# Binding an arginine-rich helix and a greasy loop on a JAB domain protein

This site poses two chemical problems at once: a helix studded with positively charged arginines, and a neighboring loop rich in leucine and phenylalanine. A binder has to cover the nonpolar surface without leaving buried charges unpaired. The target is a JAB domain-containing protein from an unclassified Polaromonas, and the binder is a 90-residue, three-helix miniprotein. Every structure and binding outcome here comes from computation rather than experiment.

Target sequence: MRTVAPVLDLWLSVDALATIEAASADKYPLETGGILVGYRSGVSQIIESAIGPGPNAVHDRYSFHSDHEWQCDQLDELFLQSKGRQVYLGEWHTHPEGNFRMSTVDRLTLARICRTKRSSAPNAFMVIGAGRPGAWLWMAHHFDTQPLFGVFSKLHSVKMKPFR

Starting binder: DDFEDVMDEAVDMIIFLDFNKDGLEKMKKLTPKQKKKLKKILKQLKKLFDELDEMVKKGDFKNSEEQEKAKKKFLKLKKEFKKLLKELKQ

Predicted structure:
């Protein structure tokens, strides 16, 4: 019996990309982030919308703390407006002038998401943007749900495919 | 650094066990004692995960004394889990 197949096919709308790049430029060189929203279709996850950090987020050079209540409200509104079609898929944040590798803290965050949202977001991922305004490189990360016997789950990275 | 490498492995182990816990608990090769031991290891790893989250929230993630405590807890649990796996290969 198989659980959830690895995410091999991750799509990002140009509107969502524009949203995260604008939010990233606004806070550069401080970190920012948010939530990615859309739907699942077979092995594909389709990111249609991005939610930003929120008005009460705290931004630092190497961390940020989101406005969680605001983000939940935005997610609820998208869910209601789409009549349940758009759901939580994952999270995004930036490493200004850094790289797109997951720190241990990032890894802990994604693991907590996977543990707490296992049924509602069965293959949650984390998107990290590295660089600067006009030159962001975005990489998605997720835990392998089908690891080799005797080897713990490994973090896998995948590039997103843009769409209109 | 050494602490982050060890904790990366701890996170990977917690996720591995969480994804596979139902399959592991249903294995016919496990005795009742081994099933109890597996459940205890999983519970203690989840507790360690919560402690790591708290360290991050409190700004203690760089505290060397707390780092050493977390490393020792994980390495003990890793050793217990490897021992259980070795028994299953028999």

Residues numbered above 100 belong to the target, and all others to the binder. Each variant is built on and compared with the current lead, initially the starting binder. Swaps come in threes, so none can take sole credit or blame.

## F16Y, K46L, D50H

Predicted binding change for F16Y, K46L and D50H: a large decrease. Phe16 packs against Pro147 and Phe152 in the lead, while Lys46 and Asp50 only graze Arg115. A hydroxyl may fit poorly in that nonpolar spot, and histidine removes a negative charge near the arginine, but the variant has no reliable pose to check.

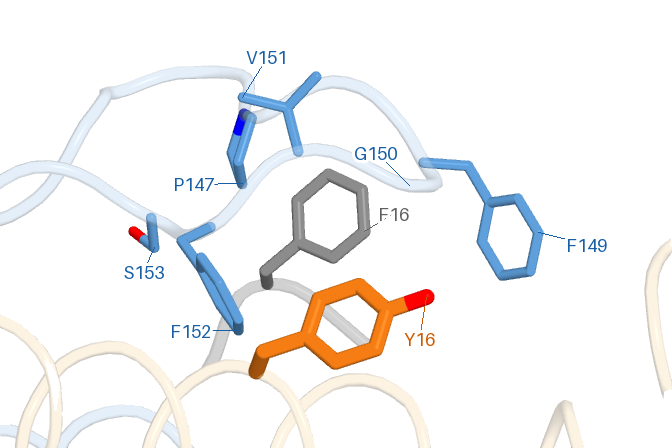
F16Y near Pro147 and Phe152, with the old side chain gray, the new one orange and target residues blue. Throughout, dashed lines are the polar contacts of just the one model drawn; the text follows the consensus of the predictions, so the two can differ.

## M7R, M13W, K46Y

The M7R, M13W, K46Y variant's predicted affinity drops sharply, and its placement is uncertain. In the lead, Met13 rests on Phe152, while Met7 and Lys46 brush Thr104 and Arg115. Tryptophan may be too bulky, and Arg7 brings positive charge toward an already positive surface.

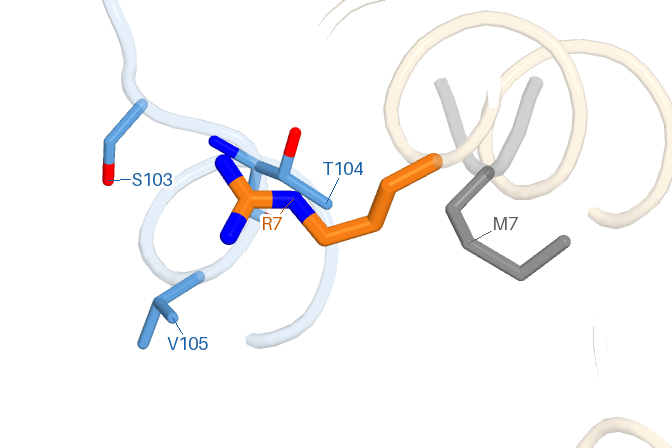
M7R near Thr104 and Val105, with the variant overlaid on the earlier pose.

## M13L, I14Y, G23E

Introduce M13L, I14Y and G23E and you get a predicted improvement in binding. Leu13 keeps the contact with Phe152. Where Ile14 hardly reaches Arg115, Tyr14 packs against it and forms a hydrogen bond, plausibly because tyrosine offers both a flat ring and a hydroxyl. Position 23 has no lasting target contact either way.

Elsewhere, Phe19 gains Cys114 and Asn20 hydrogen-bonds to the Thr145 backbone, while Asp12 stops packing on Ser153. This variant becomes the current lead.

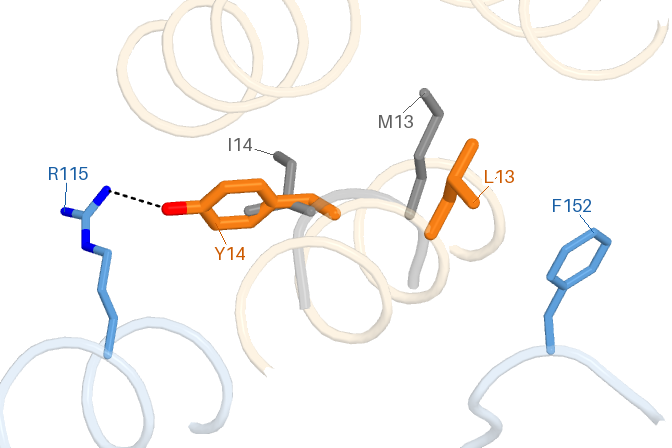
M13L and I14Y with Phe152 and Arg115.

## I15V, F19N, K89R

I15V, F19N and K89R flag as a possible large affinity loss, with no dependable pose. The lead's Ile15 sits on Ala111 and Phe143, and Phe19 covers Cys114, Arg118 and Thr145. Smaller side chains probably leave this patch underfilled. Lys89 has no regular target contact to lose.

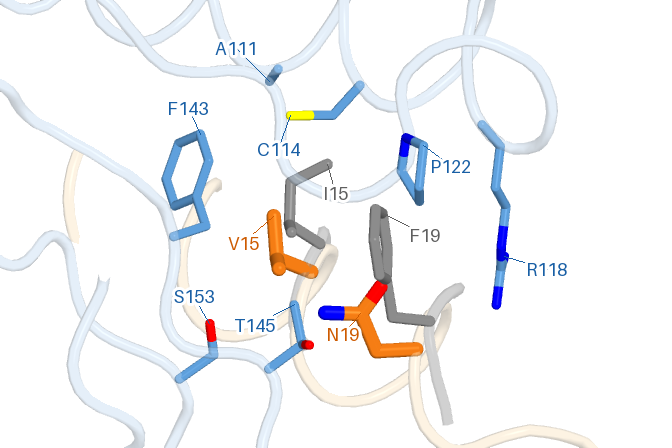
I15V and F19N near Ala111, Cys114, Arg118 and Phe143, with the variant overlaid on the earlier pose.

## E4L, I15T, D53E

Following E4L, I15T and D53E, the target is expected to be bound far worse than by the current lead. The lead uses Glu4 against Thr104, Ile15 against Ala111 and Phe143, and Asp53 in a salt bridge with Arg112. No convincing complex emerges, but threonine, like valine before it, may be too small to replace Ile15.

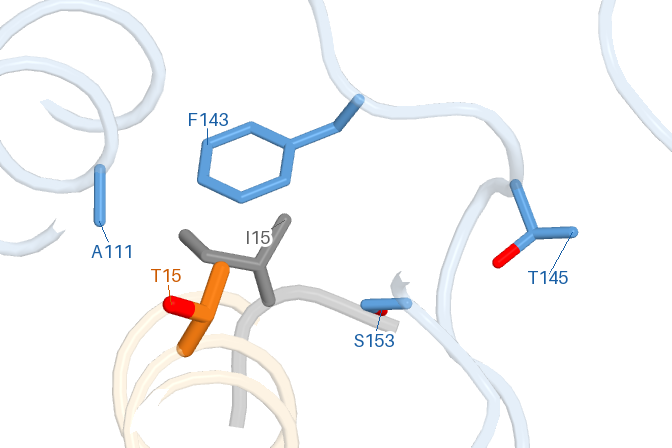
I15T near Ala111 and Phe143.

## E4Q, D8Y, L52F

The computed binding change for E4Q, D8Y and L52F is a steep decrease, without a trustworthy pose. Asp8 normally hydrogen-bonds to Thr104 and pairs with Arg107, and tyrosine cannot supply that charge. Gln4 removes another acid near Thr104, while Phe52 may crowd the spot where Leu52 meets Leu108.

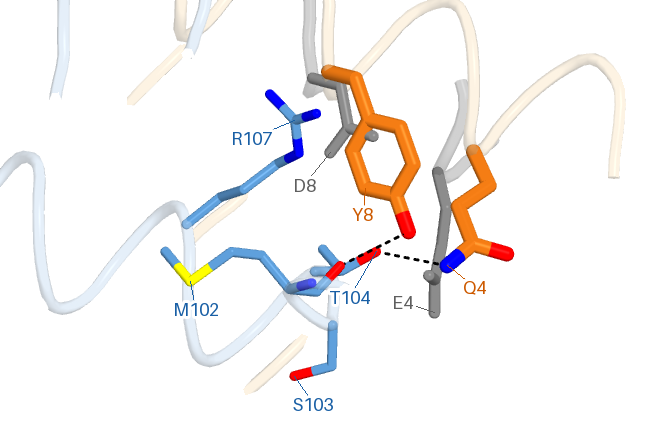
D8Y and E4Q near Thr104 and Arg107.

## M7L, L52I, F61V

The M7L, L52I, F61V variant's modelled affinity falls a long way, and its pose is unresolved. Met7 contributes little contact in the lead, but Leu52 meets Leu108 and Phe61 covers Thr104 and Val105. All three replacements are hydrophobic, which suggests that reach and shape matter too.

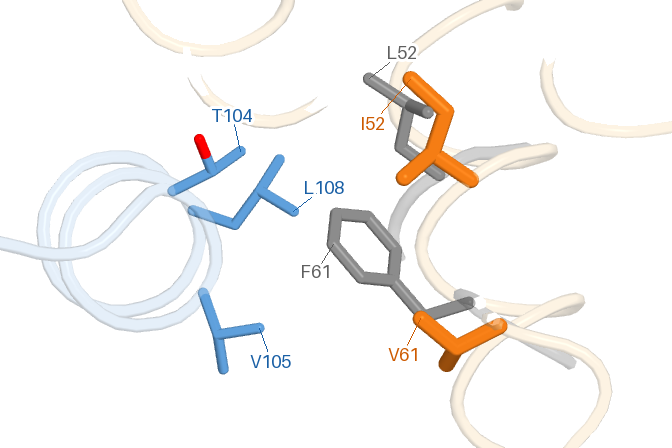
F61V and L52I near Thr104, Val105 and Leu108, with the variant overlaid on the earlier pose.

## F16G, D22E, F81Y

Make F16G, D22E and F81Y and the result is better predicted binding. Phe16 packs against Pro147, Phe152 and Ser153, whereas Gly16 only skims Ser153. Tyr81 keeps the contact with Phe152, and position 22 remains without a steady partner.

Meanwhile, Glu4 adds a hydrogen bond to Thr104, Asp12 regains Ser153, and Leu24 packs on Leu148. Removing the ring may let the loop settle against the binder differently, which would also fit tyrosine faring badly at position 16. This is now the current lead.

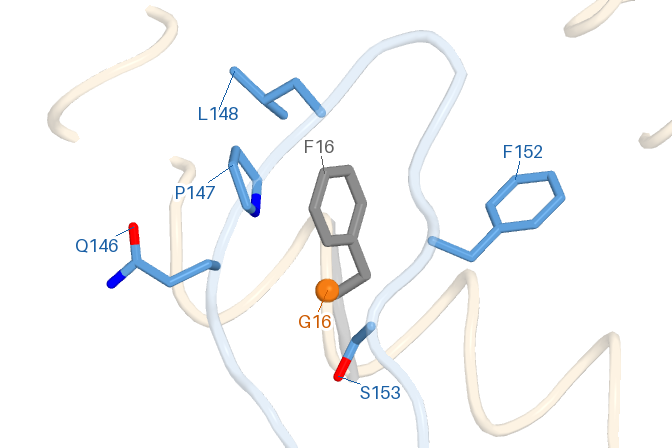
F16G near Pro147, Leu148, Phe152 and Ser153.

## L24Y, D50W, L52F

The flag on L24Y, D50W and L52F is a large predicted affinity loss. The binder shifts, and Tyr24 loses the hold that Leu24 has on Leu148 and Phe149. Trp50 lands on Val105 in place of Asp50's salt bridge to Arg115. Phe52 leaves Leu108 and just brushes Thr104, which Glu4 releases. The larger rings seem incompatible with the lead's seating.

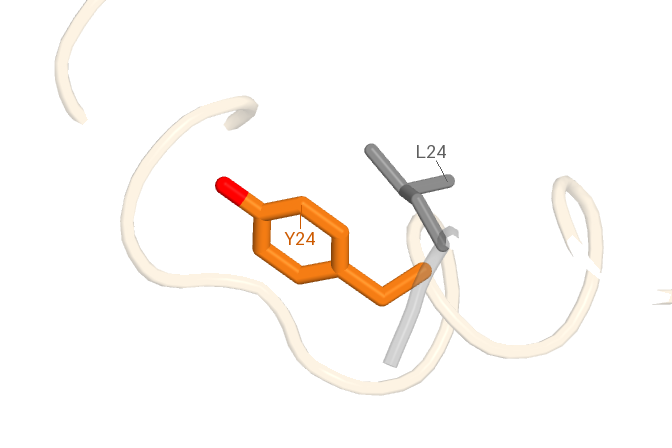
L24Y, with the old binder overlaid on the new pose and no target residue near enough to draw.

## D12S, D18V, F74A

After D12S, D18V and F74A, the target is predicted to be held much less well. Ser12 touches Phe152 and hydrogen-bonds to Ser153, but the salt bridge to Arg107 is gone. Val18 packs on Arg115 and keeps its backbone hydrogen bond to Arg118, but loses that salt bridge. Position 74 stays out of steady contact. The pose moves and Glu4 lets go of Thr104, so the new contacts apparently cannot replace the lost ones.

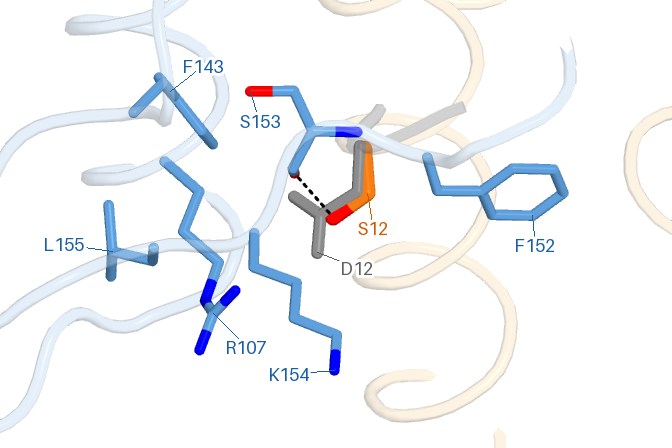
D12S near Arg107, Phe152 and Ser153.

## Y14F, F19I, L30A

Expected binding change for Y14F, F19I and L30A: a major decrease, with no credible placement. Phe14 lacks the hydroxyl for bonding to Arg115. Ile19 probably covers less of Cys114, Arg118 and Thr145 than the ring does, and Ala30 has less reach toward Phe149.

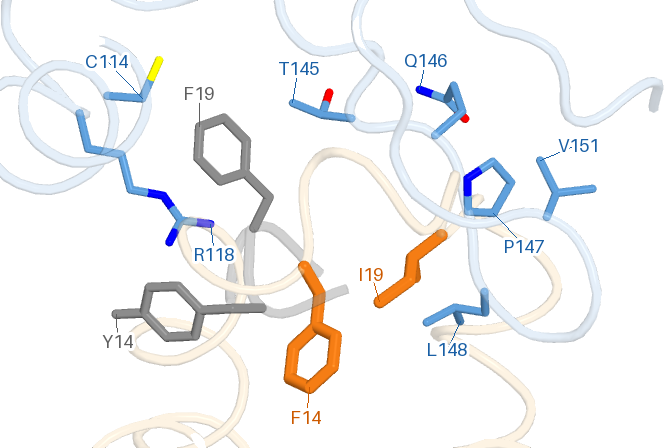
F19I and Y14F with Cys114, Arg118 and Thr145, the variant overlaid on the earlier pose.

## D8L, L13V, L24I

The D8L, L13V, L24I variant's computed affinity decreases greatly, and no clear pose forms. Leucine cannot reproduce Asp8's polar bonds to Thr104 and Arg107. Valine and isoleucine branch close to the backbone, so they may fit less well than the leucines facing Phe152, Leu148 and Phe149.

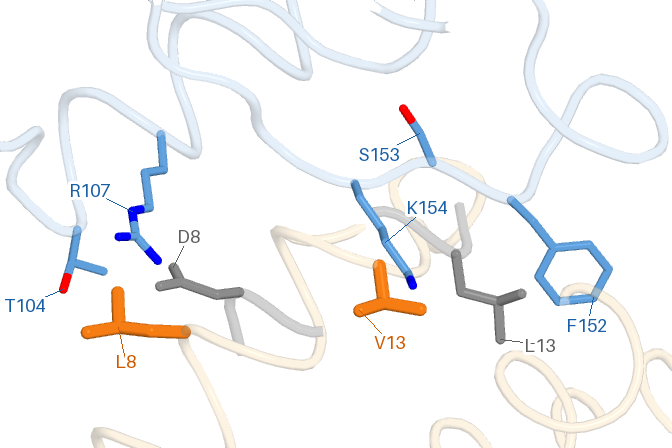
D8L and L13V near Thr104, Arg107 and Phe152.

## D12Q, L38M, L88V

Introduce D12Q, L38M and L88V and you get a steep decline in predicted binding, with the placement in doubt. Like serine, glutamine removes the charge Asp12 offers Arg107. Leu38 and Leu88 both pack against Phe149 in the lead, so changing them may also loosen the fit around that ring.

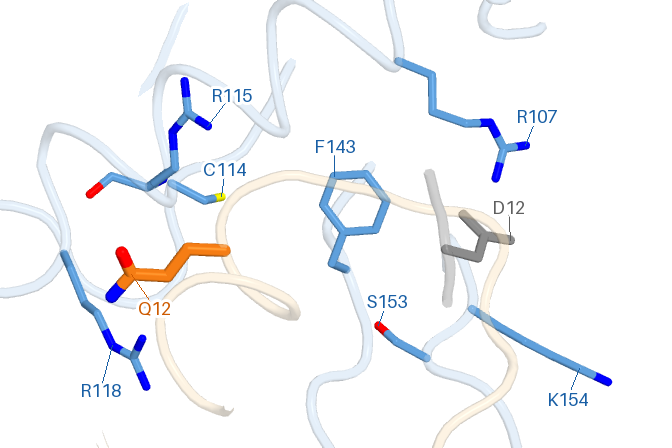
D12Q near Arg107 and Ser153, with the variant overlaid on the earlier pose.

## D8E, L17V, D18E

D8E, L17V and D18E flag as a large loss in modelled affinity. Glu8 keeps its bonds to Thr104 and Arg107, but Glu18 retains only the backbone bond to Arg118, losing the salt bridge. Val17 gives up a faint contact with Leu148.

Asp12 gains Phe152 and a backbone bond with Ser153, and Phe19 trades Thr145 for Pro147. Leu24 loses Leu148, and Glu4 loses its backbone bond to Thr104. Side-chain length may matter as well as charge, though these contacts don't fully explain so big a drop.

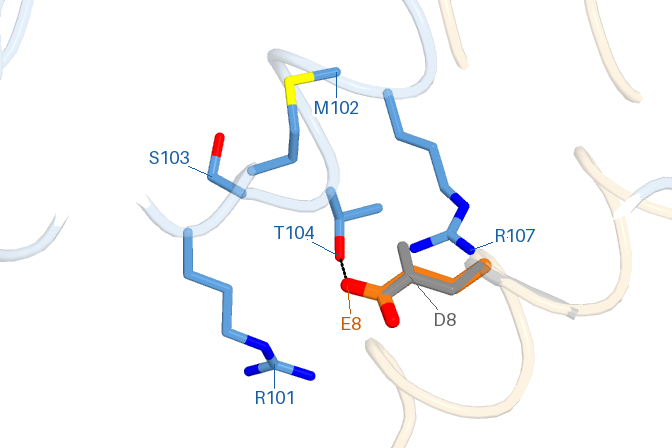
D8E near Thr104 and Arg107.

## N20D, L52F, F61S

Following N20D, L52F and F61S, the target is expected to be bound far more weakly, in no well-defined pose. Asp20 puts a charge where Asn20 touches Leu148, and Ser61 removes the ring covering Thr104 and Val105. L52F again accompanies a loss, consistent with a tight fit at Leu108.

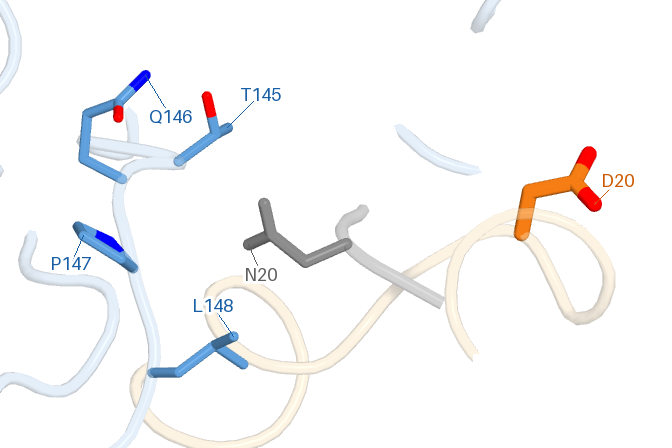
N20D near Thr145 and Leu148, with the variant overlaid on the earlier pose.

## E4T, L13W, L88T

Predicted binding change for E4T, L13W and L88T: a large decrease, with no reliable complex. Threonine may be too short to copy Glu4's contacts with Thr104, and it is smaller and more polar than Leu88 beside Phe149. Tryptophan may again be too big next to Phe152.

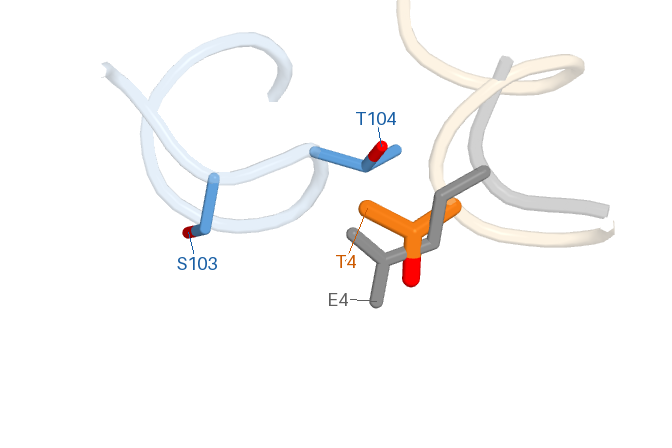
E4T near Ser103 and Thr104, with the variant overlaid on the earlier pose.

## What this target wants

The best design carries M13L, I14Y, F16G, D22E, G23E and F81Y. It has a confidently modelled interface and is predicted to bind far better than the starting binder.

Final binder: DDFEDVMDEAVDLYIGLDFNKEELEKMKKLTPKQKKKLKKILKQLKKLFDELDEMVKKGDFKNSEEQEKAKKKFLKLKKEYKKLLKELKQ

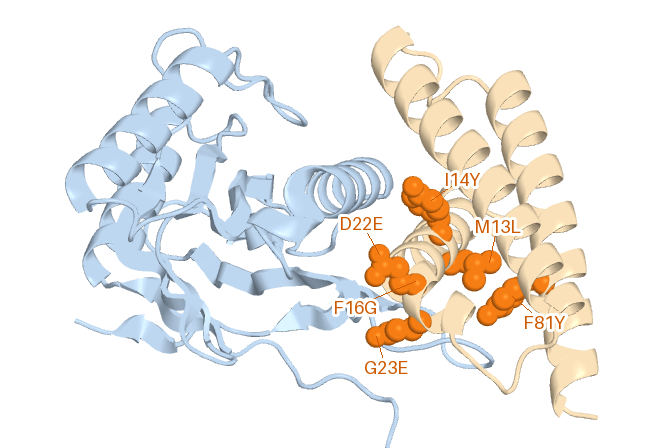
The final complex, with the target pale blue, the binder pale orange and side chains changed from the start as orange spheres.

Along the target's helix, the predictions favor an acid for each arginine: Asp8 and Asp12 for Arg107, Asp53 for Arg112, Asp50 for Arg115 and Asp18 for Arg118. Tyr14 adds a ring and a hydrogen bond at Arg115, and Glu4 bonds to Thr104.

Among those charges, they favor closely fitted nonpolar side chains: Val11 and Ile15 at Phe143, Phe19 at Cys114, Phe49 and Leu52 at Leu108, and Val56 and Phe61 at Val105. On the loop, Leu13 and Tyr81 meet Phe152, while leucines 24, 30, 38, 85 and 88 and Met27 surround Phe149. Position 16 needs no ring.

Since no swap is tested alone, the cautions are tentative. The predictions argue against neutralizing the acids, shrinking positions 15, 19 or 61, and putting larger rings at 13, 24 or 52.